The target was a ubiquitin-like domain-containing protein from Wallemia.

Target sequence: MAENSETNANDGKVNLKVAYSQGGSEDEIQFSVKPTTKLGKIFAAFCQRTGQDPATVRFTFNGDRLEADDTVKQHEIEDDDQIQAHVAQIGGQ

Starting minibinder sequence: PLSYIYNGIIAAEVIYDDDGDWIAIIQRRRIRLRRASEEERREAERLRREAREEVRRALRILERLIREGKPEARQYYERFKRILRELA

Structure prediction before any mutation:
Amino acid sequence: MAENSETNANDGKVNLKVAYSQGGSEDEIQFSVKPTTKLGKIFAAFCQRTGQDPATVRFTFNGDRLEADDTVKQHEIEDDDQIQAHVAQIGGQ
Amino acid sequence: PLSYIYNGIIAAEVIYDDDGDWIAIIQRRRIRLRRASEEERREAERLRREAREEVRRALRILERLIREGKPEARQYYERFKRILRELA
């Protein structure tokens, strides 16, 4: 397997994944974005694809809650890294 | 990993974002079943047909992006062609 260490100098796309379980199925949505892409764009695209209300979904990476104004680079999200999407009912996380 | 009756791409989209760049989106769905019944096999075939159509649309978009000089689009084009073969 290729060593995908800390080399991200080409300003190319980062292939990150957002994982989500829905009913009897599990979805994994891969986003190819620039390191400077705001996470809010990813969140909006995820919610549109999955039919989720943006207000009901929280996103985490490495245990940290992600915010819409954060960037991919700010959280050091790299190829094949996975963001967890959590559907909150009421006042959830 | 779990045994699946369906494990494949159900949506593939390329969109332009606000700053004039593009974002590729590949949605993969897995439907977990411990074993397959006749009903489950029929559902898997339906999902496979739908996934083929999504991949064909994505390939057309990726061909356009390659033509527009987006070189990273080529790697996704090759990936989607491979996935289309697997869904055949």

Nothing was measured experimentally; all structures and binding effects are computational predictions.

## Variant 1: D19Y+A24N+I26F

With D19Y+A24N+I26F engineered into the starting binder, which served as the first template, the target was predicted to find it a looser partner. D19 had formed a salt bridge with target K41, while A24 and I26, in the binder's second strand, had made backbone hydrogen bonds to target S32 and Q30. The variant could not be placed reliably, so the responsible mutation remained unknown.

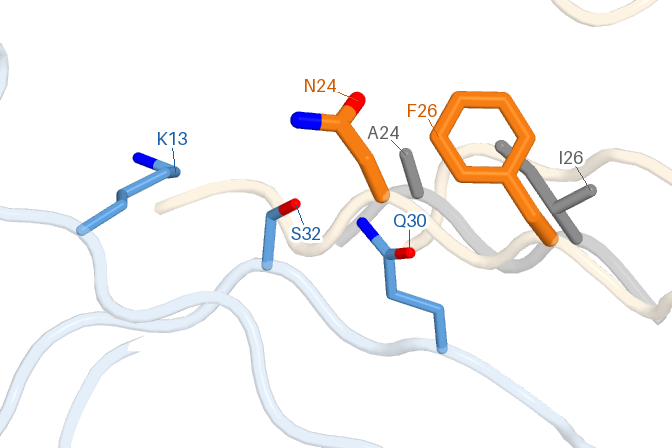
I26F and A24N with target K13, Q30 and S32; old side chains are gray, new ones orange and target residues blue. Here and below, any dashes link polar atoms that lie close in one sampled model; only those that persist from model to model count as bonds in the text.

## Variant 2: A11S+A24P

Here is what A11S+A24P did: it raised predicted affinity, and the variant became the template. In the first strand, A11 had only grazed target R49, whereas serine hydrogen-bonded to it. P24 kept the backbone bond to target S32, which proline can accept through its carbonyl, and rested against that residue. Either gain may have helped. Elsewhere, binder D18 formed a salt bridge with target K41, and binder E72 shifted from target G12 and K13 to D11.

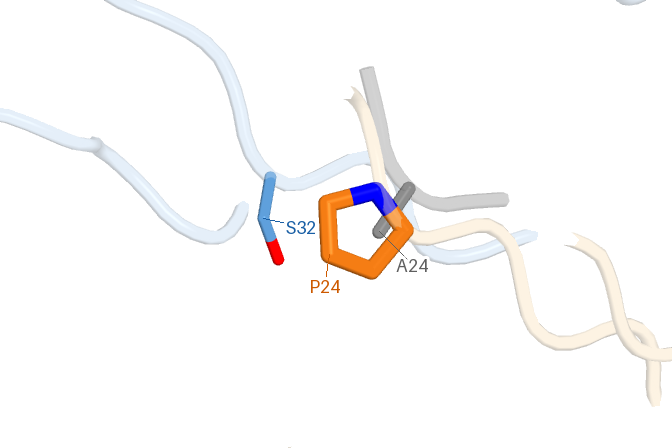
A24P with target S32.

## Variant 3: A12L+R29Q+I31G

The model's output for A12L+R29Q+I31G was severely impaired binding, with no trustworthy complex. Binder A12 had lacked a steady contact and I31 had merely brushed target G24 and S25, but R29 had formed a salt bridge with target D27. Removing that charge may have been costly, as may placing flexible glycine in a strand.

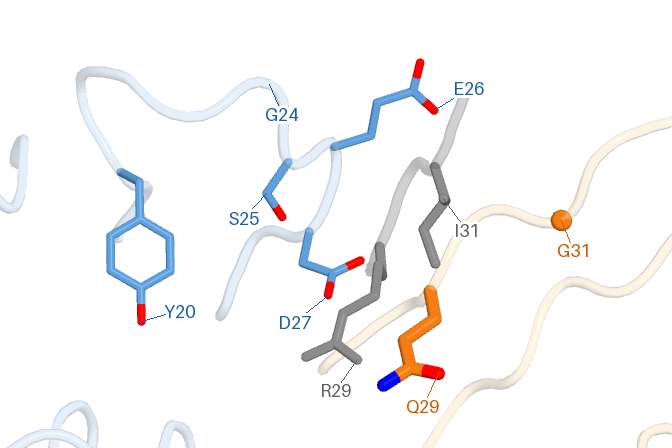
R29Q and I31G with target Y20, G24, S25, E26 and D27.

## Variant 4: E72K+R79I

In silico, the affinity of E72K+R79I declined relative to the template. In a binder loop, lysine kept the contact E72 had made with target D11 and also reached target N8. In the second helix, isoleucine lost the faint touch of R79 on target Q30. These small changes did not explain the decline.

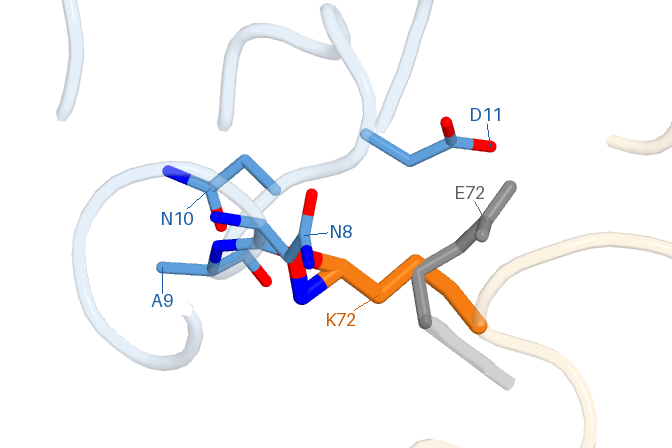
E72K with target N8, A9, N10 and D11.

## Variant 5: D21E+P24E+R29I+I31G

As modelled, D21E+P24E+R29I+I31G looked like a long step backward. All the mutations fell in the second strand, where D21 had paired with target K34, P24 had lain against target S32, and R29 had paired with target D27. No dependable binding mode emerged. The variant shared I31G and the loss of R29 with variant 3, making both suspects without isolating either.

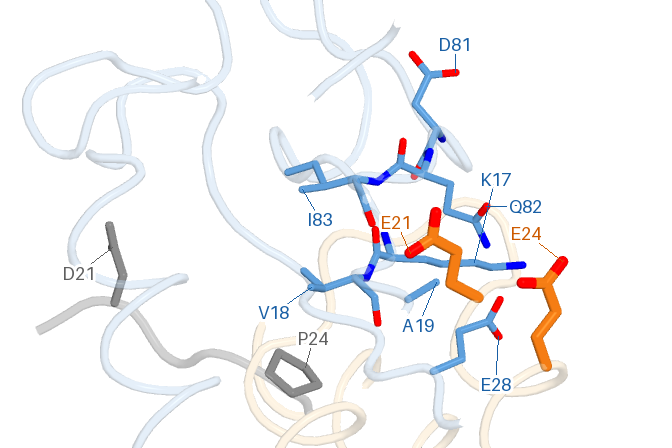
P24E and D21E, with the variant laid onto the template's pose, beside target K17, V18, A19, E28, D81, Q82 and I83.

## Variant 6: P24Y

For P24Y, the computed call was worse. Tyrosine preserved both the backbone bond and the packing at target S32, and also reached target K13. Binder D21 gained a salt bridge to that lysine, but binder W22, I25 and E72 lost their packing against target K13, R49 and D11, respectively. The large ring probably disturbed its neighbours' fit.

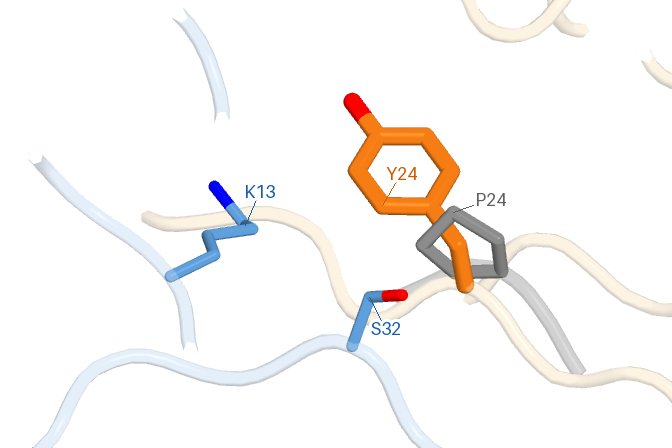
P24Y with target K13 and S32.

## Variant 7: D17E+Q27L+R28Q+R79K

Given D17E+Q27L+R28Q+R79K, the binder was expected to be a far looser partner, and its position on the target became uncertain. D17 had leaned on target K41, R28 had paired its backbone with target E28, and R79 had skimmed target Q30. Binder Q27 had touched target I29 and hydrogen-bonded to target D27. A leucine side chain cannot supply such a bond, which was one possible cause.

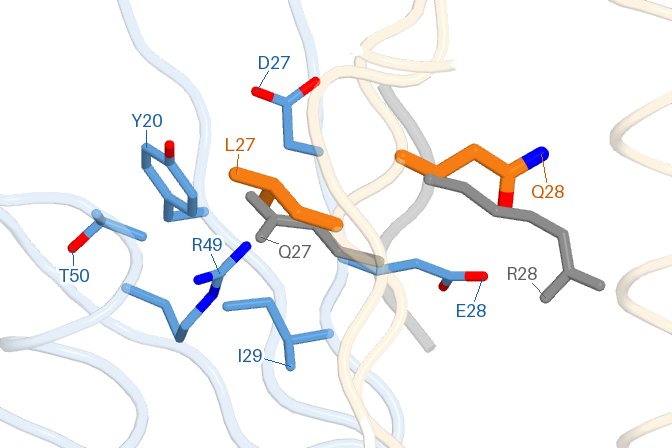
Q27L and R28Q with target Y20, D27, E28, I29, R49 and T50.

## Variant 8: S11E+W22R

What S11E+W22R did was lower predicted affinity sharply, leaving no credible arrangement of the chains. Binder S11 had hydrogen-bonded to target R49, and W22 had held target K13 through packing and a backbone bond. Arginine replaced an aromatic surface with a positive charge beside that lysine, a plausible mismatch, although the longer side chain at position 11 could also have contributed.

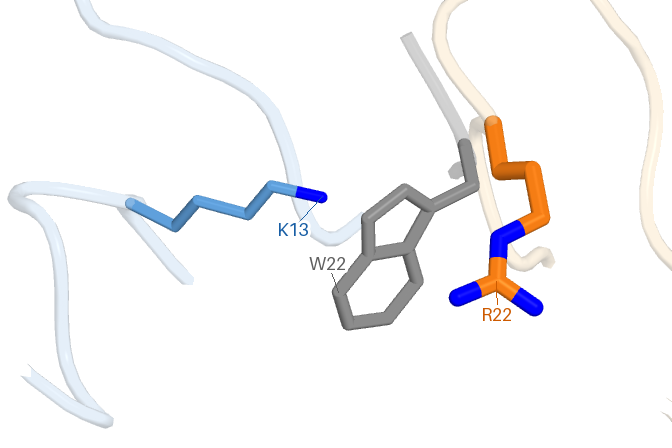
W22R with target K13.

## Variant 9: E72D

The model returned improved binding for E72D, which was carried forward. Glutamate had pressed against target D11, whereas the shorter aspartate only lightly touched target G12 and K13. The salt bridge between binder D18 and target K41 disappeared. Relief of repulsion from D11 was conceivable, but lysine here had brought no gain in variant 4, so the contacts offered no firm explanation.

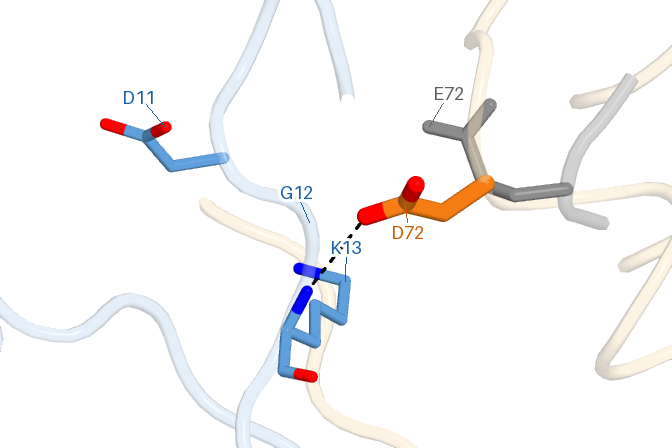
E72D with target D11, G12 and K13.

## Variant 10: I26F+R30K+P71I+Y76H

Computed affinity for I26F+R30K+P71I+Y76H fell below the template's. Binder positions 26 and 30 kept their backbone bonds; F26 added packing on target Q30, while K30 lacked arginine's salt bridge to target E26. Position 71 stayed out of contact, and binder Q27 lost a hydrogen bond to target R49. In the second helix, Y76 had lain against target K13 and S32 and hydrogen-bonded to N15. The smaller histidine scarcely reached them, a likely but unproven source of the decline.

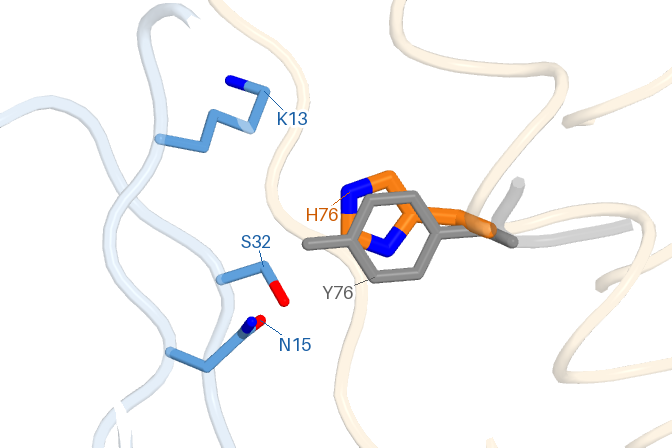
Y76H with target K13, N15 and S32.

## Variant 11: I25F+R29E+P71E+D72K

The I25F+R29E+P71E+D72K mutant looked like a major setback in the predictions and could not be positioned with confidence. I25 had nestled against target F31 and R49, where phenylalanine may have been too bulky. R29E put an acid where arginine had paired with target D27. The loop residues P71 and D72 had made little or no contact.

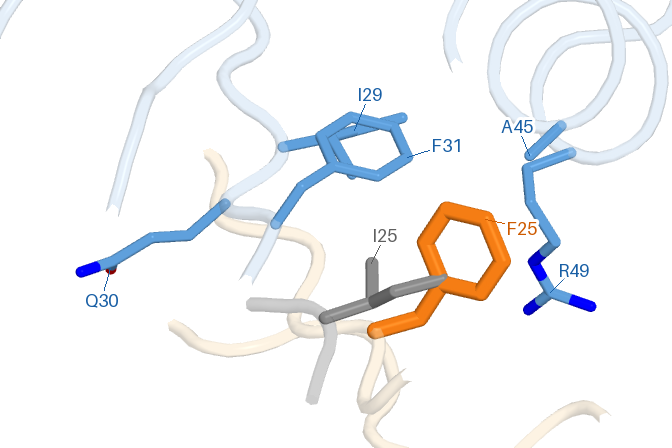
I25F with target I29, Q30, F31, A45 and R49.

## Variant 12: R30N+E54S+Q75K

The predicted verdict on R30N+E54S+Q75K was better, and it became the template. Asparagine retained the backbone bond to target E26 but gave up arginine's salt bridge, which was evidently dispensable. Binder positions 54 and 75, in the first and second helices, made no lasting target contact before or after. No new interaction accounted for the gain.

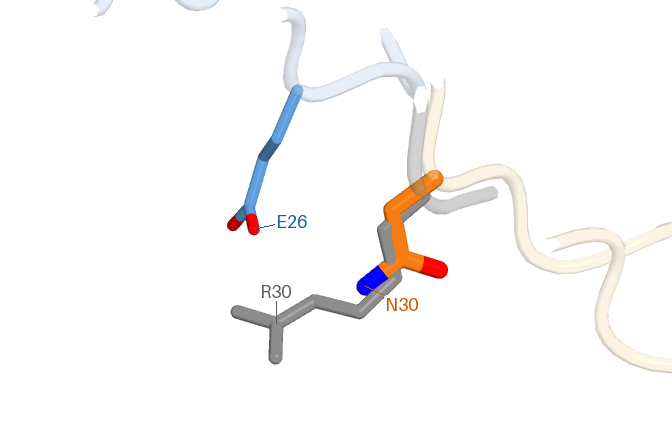
R30N with target E26.

## Variant 13: I25Q+R28Y+K75R+Y76N

Once I25Q+R28Y+K75R+Y76N was introduced, the target was predicted to hold the binder much more loosely. Polar Q25 still touched target F31 but no longer R49. N76 kept a hydrogen bond to target S32 while losing tyrosine's packing and its bond to target N15. Binder W22 also lost its backbone bond to target K13.

R75 remained out of contact. Binder Y28 added packing on target E28, and binder D72 and R79 gained hydrogen bonds to target K13 and S32, but these apparently did not compensate.

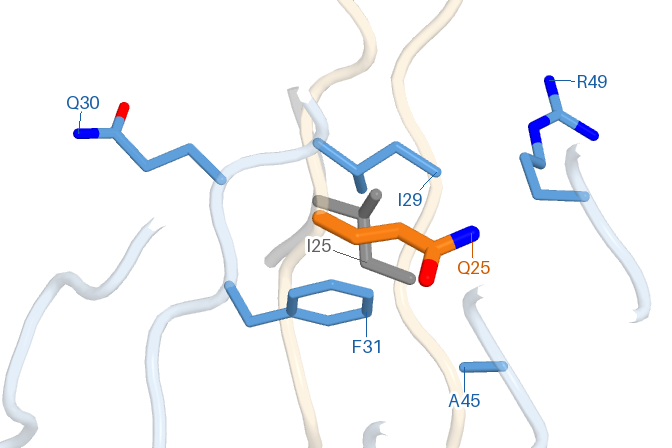
I25Q with target I29, Q30, F31, A45 and R49.

## Variant 14: N30R

The effect of N30R was to lower predicted affinity. Arginine kept the backbone bond and restored the salt bridge to target E26, yet fared worse. This reversion isolated a preference for asparagine over arginine that the contacts did not explain. Exposed salt bridges can return less than they cost in desolvation and side-chain ordering, which may have applied here.

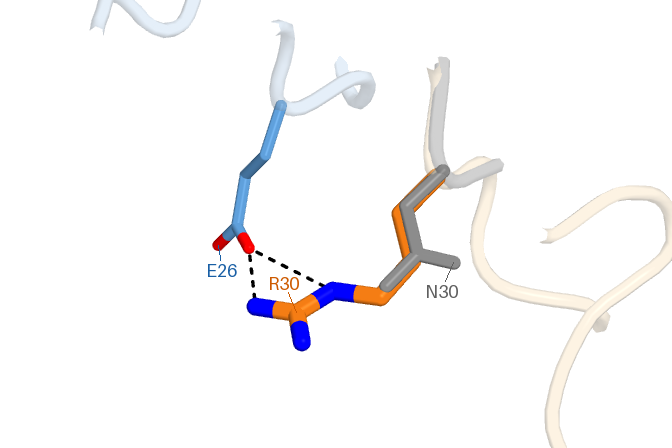
N30R with target E26.

## Variant 15: I25V

Model output for I25V showed essentially unaltered binding, and the template kept isoleucine. Valine sat against target F31 and R49 just as isoleucine had. Both are hydrophobic, beta-branched residues suited to strands, so the extra carbon seemed to matter little.

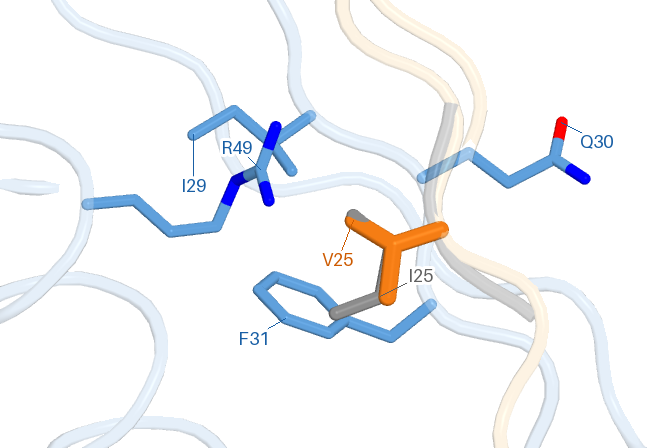
I25V with target I29, Q30, F31 and R49.

## Variant 16: D19N+W22F+E43Y+A44L

In silico, D19N+W22F+E43Y+A44L improved on the template's affinity and replaced it. F22 preserved tryptophan's packing and backbone bond at target K13, N19 surrendered the salt bridge to target K41, and positions 43 and 44 in the first helix stayed clear of the target.

Elsewhere, binder Y16 gained a backbone bond to target K41, binder D17 traded packing on K41 for a hydrogen bond to target T37, and binder I31 settled against target S25. Binder Y76 and R79 lost hydrogen bonds to target N15 and Q30. The rearrangement may have helped, but no single mutation could be credited.

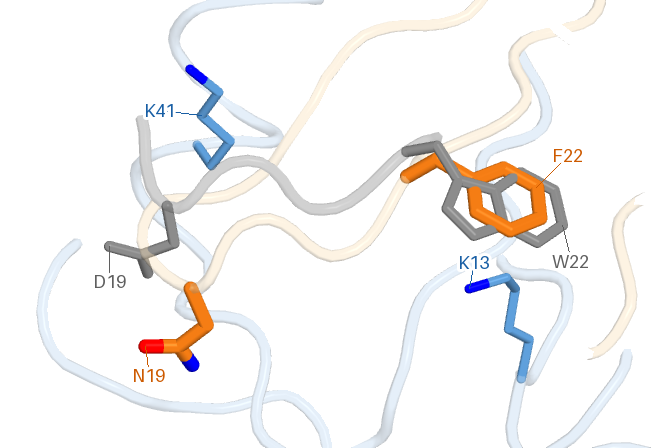
W22F and D19N with target K13 and K41.

## Variant 17: R29E+D72S

By prediction, R29E+D72S looked like a step backward. E29 replaced the salt bridge to target D27 with a like-charge encounter and lost contact with target S25. Binder Q27 and I31 also lost their hold on D27 and S25, respectively. Binder D72 had by now lain close to target D11; serine removed that repulsion but lost packing on target K13. The charge reversal was the likelier cause, since every variant lacking R29 had fared worse, though always with other mutations present.

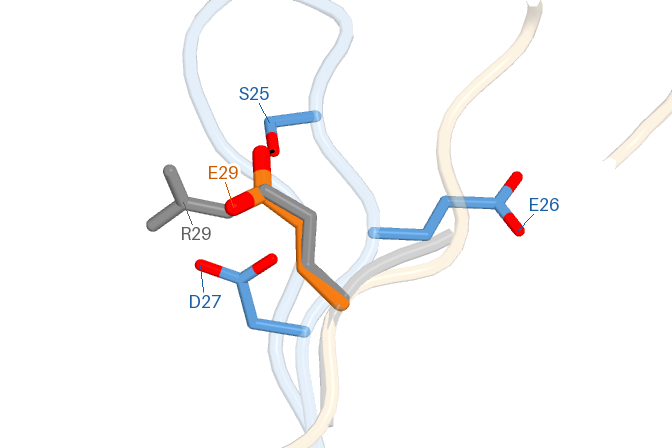
R29E with target S25, E26 and D27.

## What the predictions favored

The best design was variant 16, predicted to bind far better than the start, with a confidently modelled interface. It carried A11S+D19N+W22F+A24P+R30N+E43Y+A44L+E54S+E72D+Q75K.

Final sequence: PLSYIYNGIISAEVIYDDNGDFIPIIQRRNIRLRRASEEERRYLERLRREARESVRRALRILERLIREGKPDARKYYERFKRILRELA

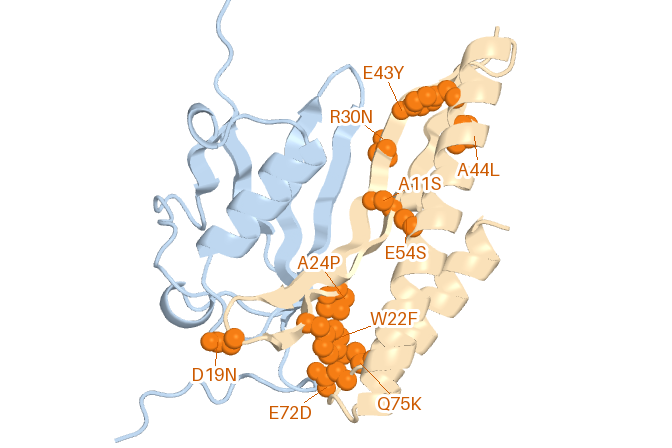
The whole final complex, with the target pale blue, the binder pale orange and side chains that differ from the start as orange spheres.

The predictions favored a binder strand paired with the target's, using backbone bonds from binder positions 24, 26, 28 and 30 to target S32, Q30, E28 and E26. Along it, they favored compact proline at 24, asparagine over arginine at 30, and isoleucine or valine at 25 against target F31 and R49, with binder I23 covering target F31 and V33.

Other preferences rested largely on combined mutations: aromatic residues at binder positions 22 and 76 beside target K13, arginine at 29 facing target D27, and polar Q27 and S11 bonding to target R49. Aspartate was preferred to glutamate at 72. The final model also had salt bridges from binder E13, D21 and K75 to target R49, K34 and D11, respectively.

The predictions argued against tyrosine at 24 and, less directly, against an acid at 29, arginine at 22, glycine at 31, a bulky or polar residue at 25, and a smaller residue at 76. An added salt bridge was not in itself enough to improve predicted binding.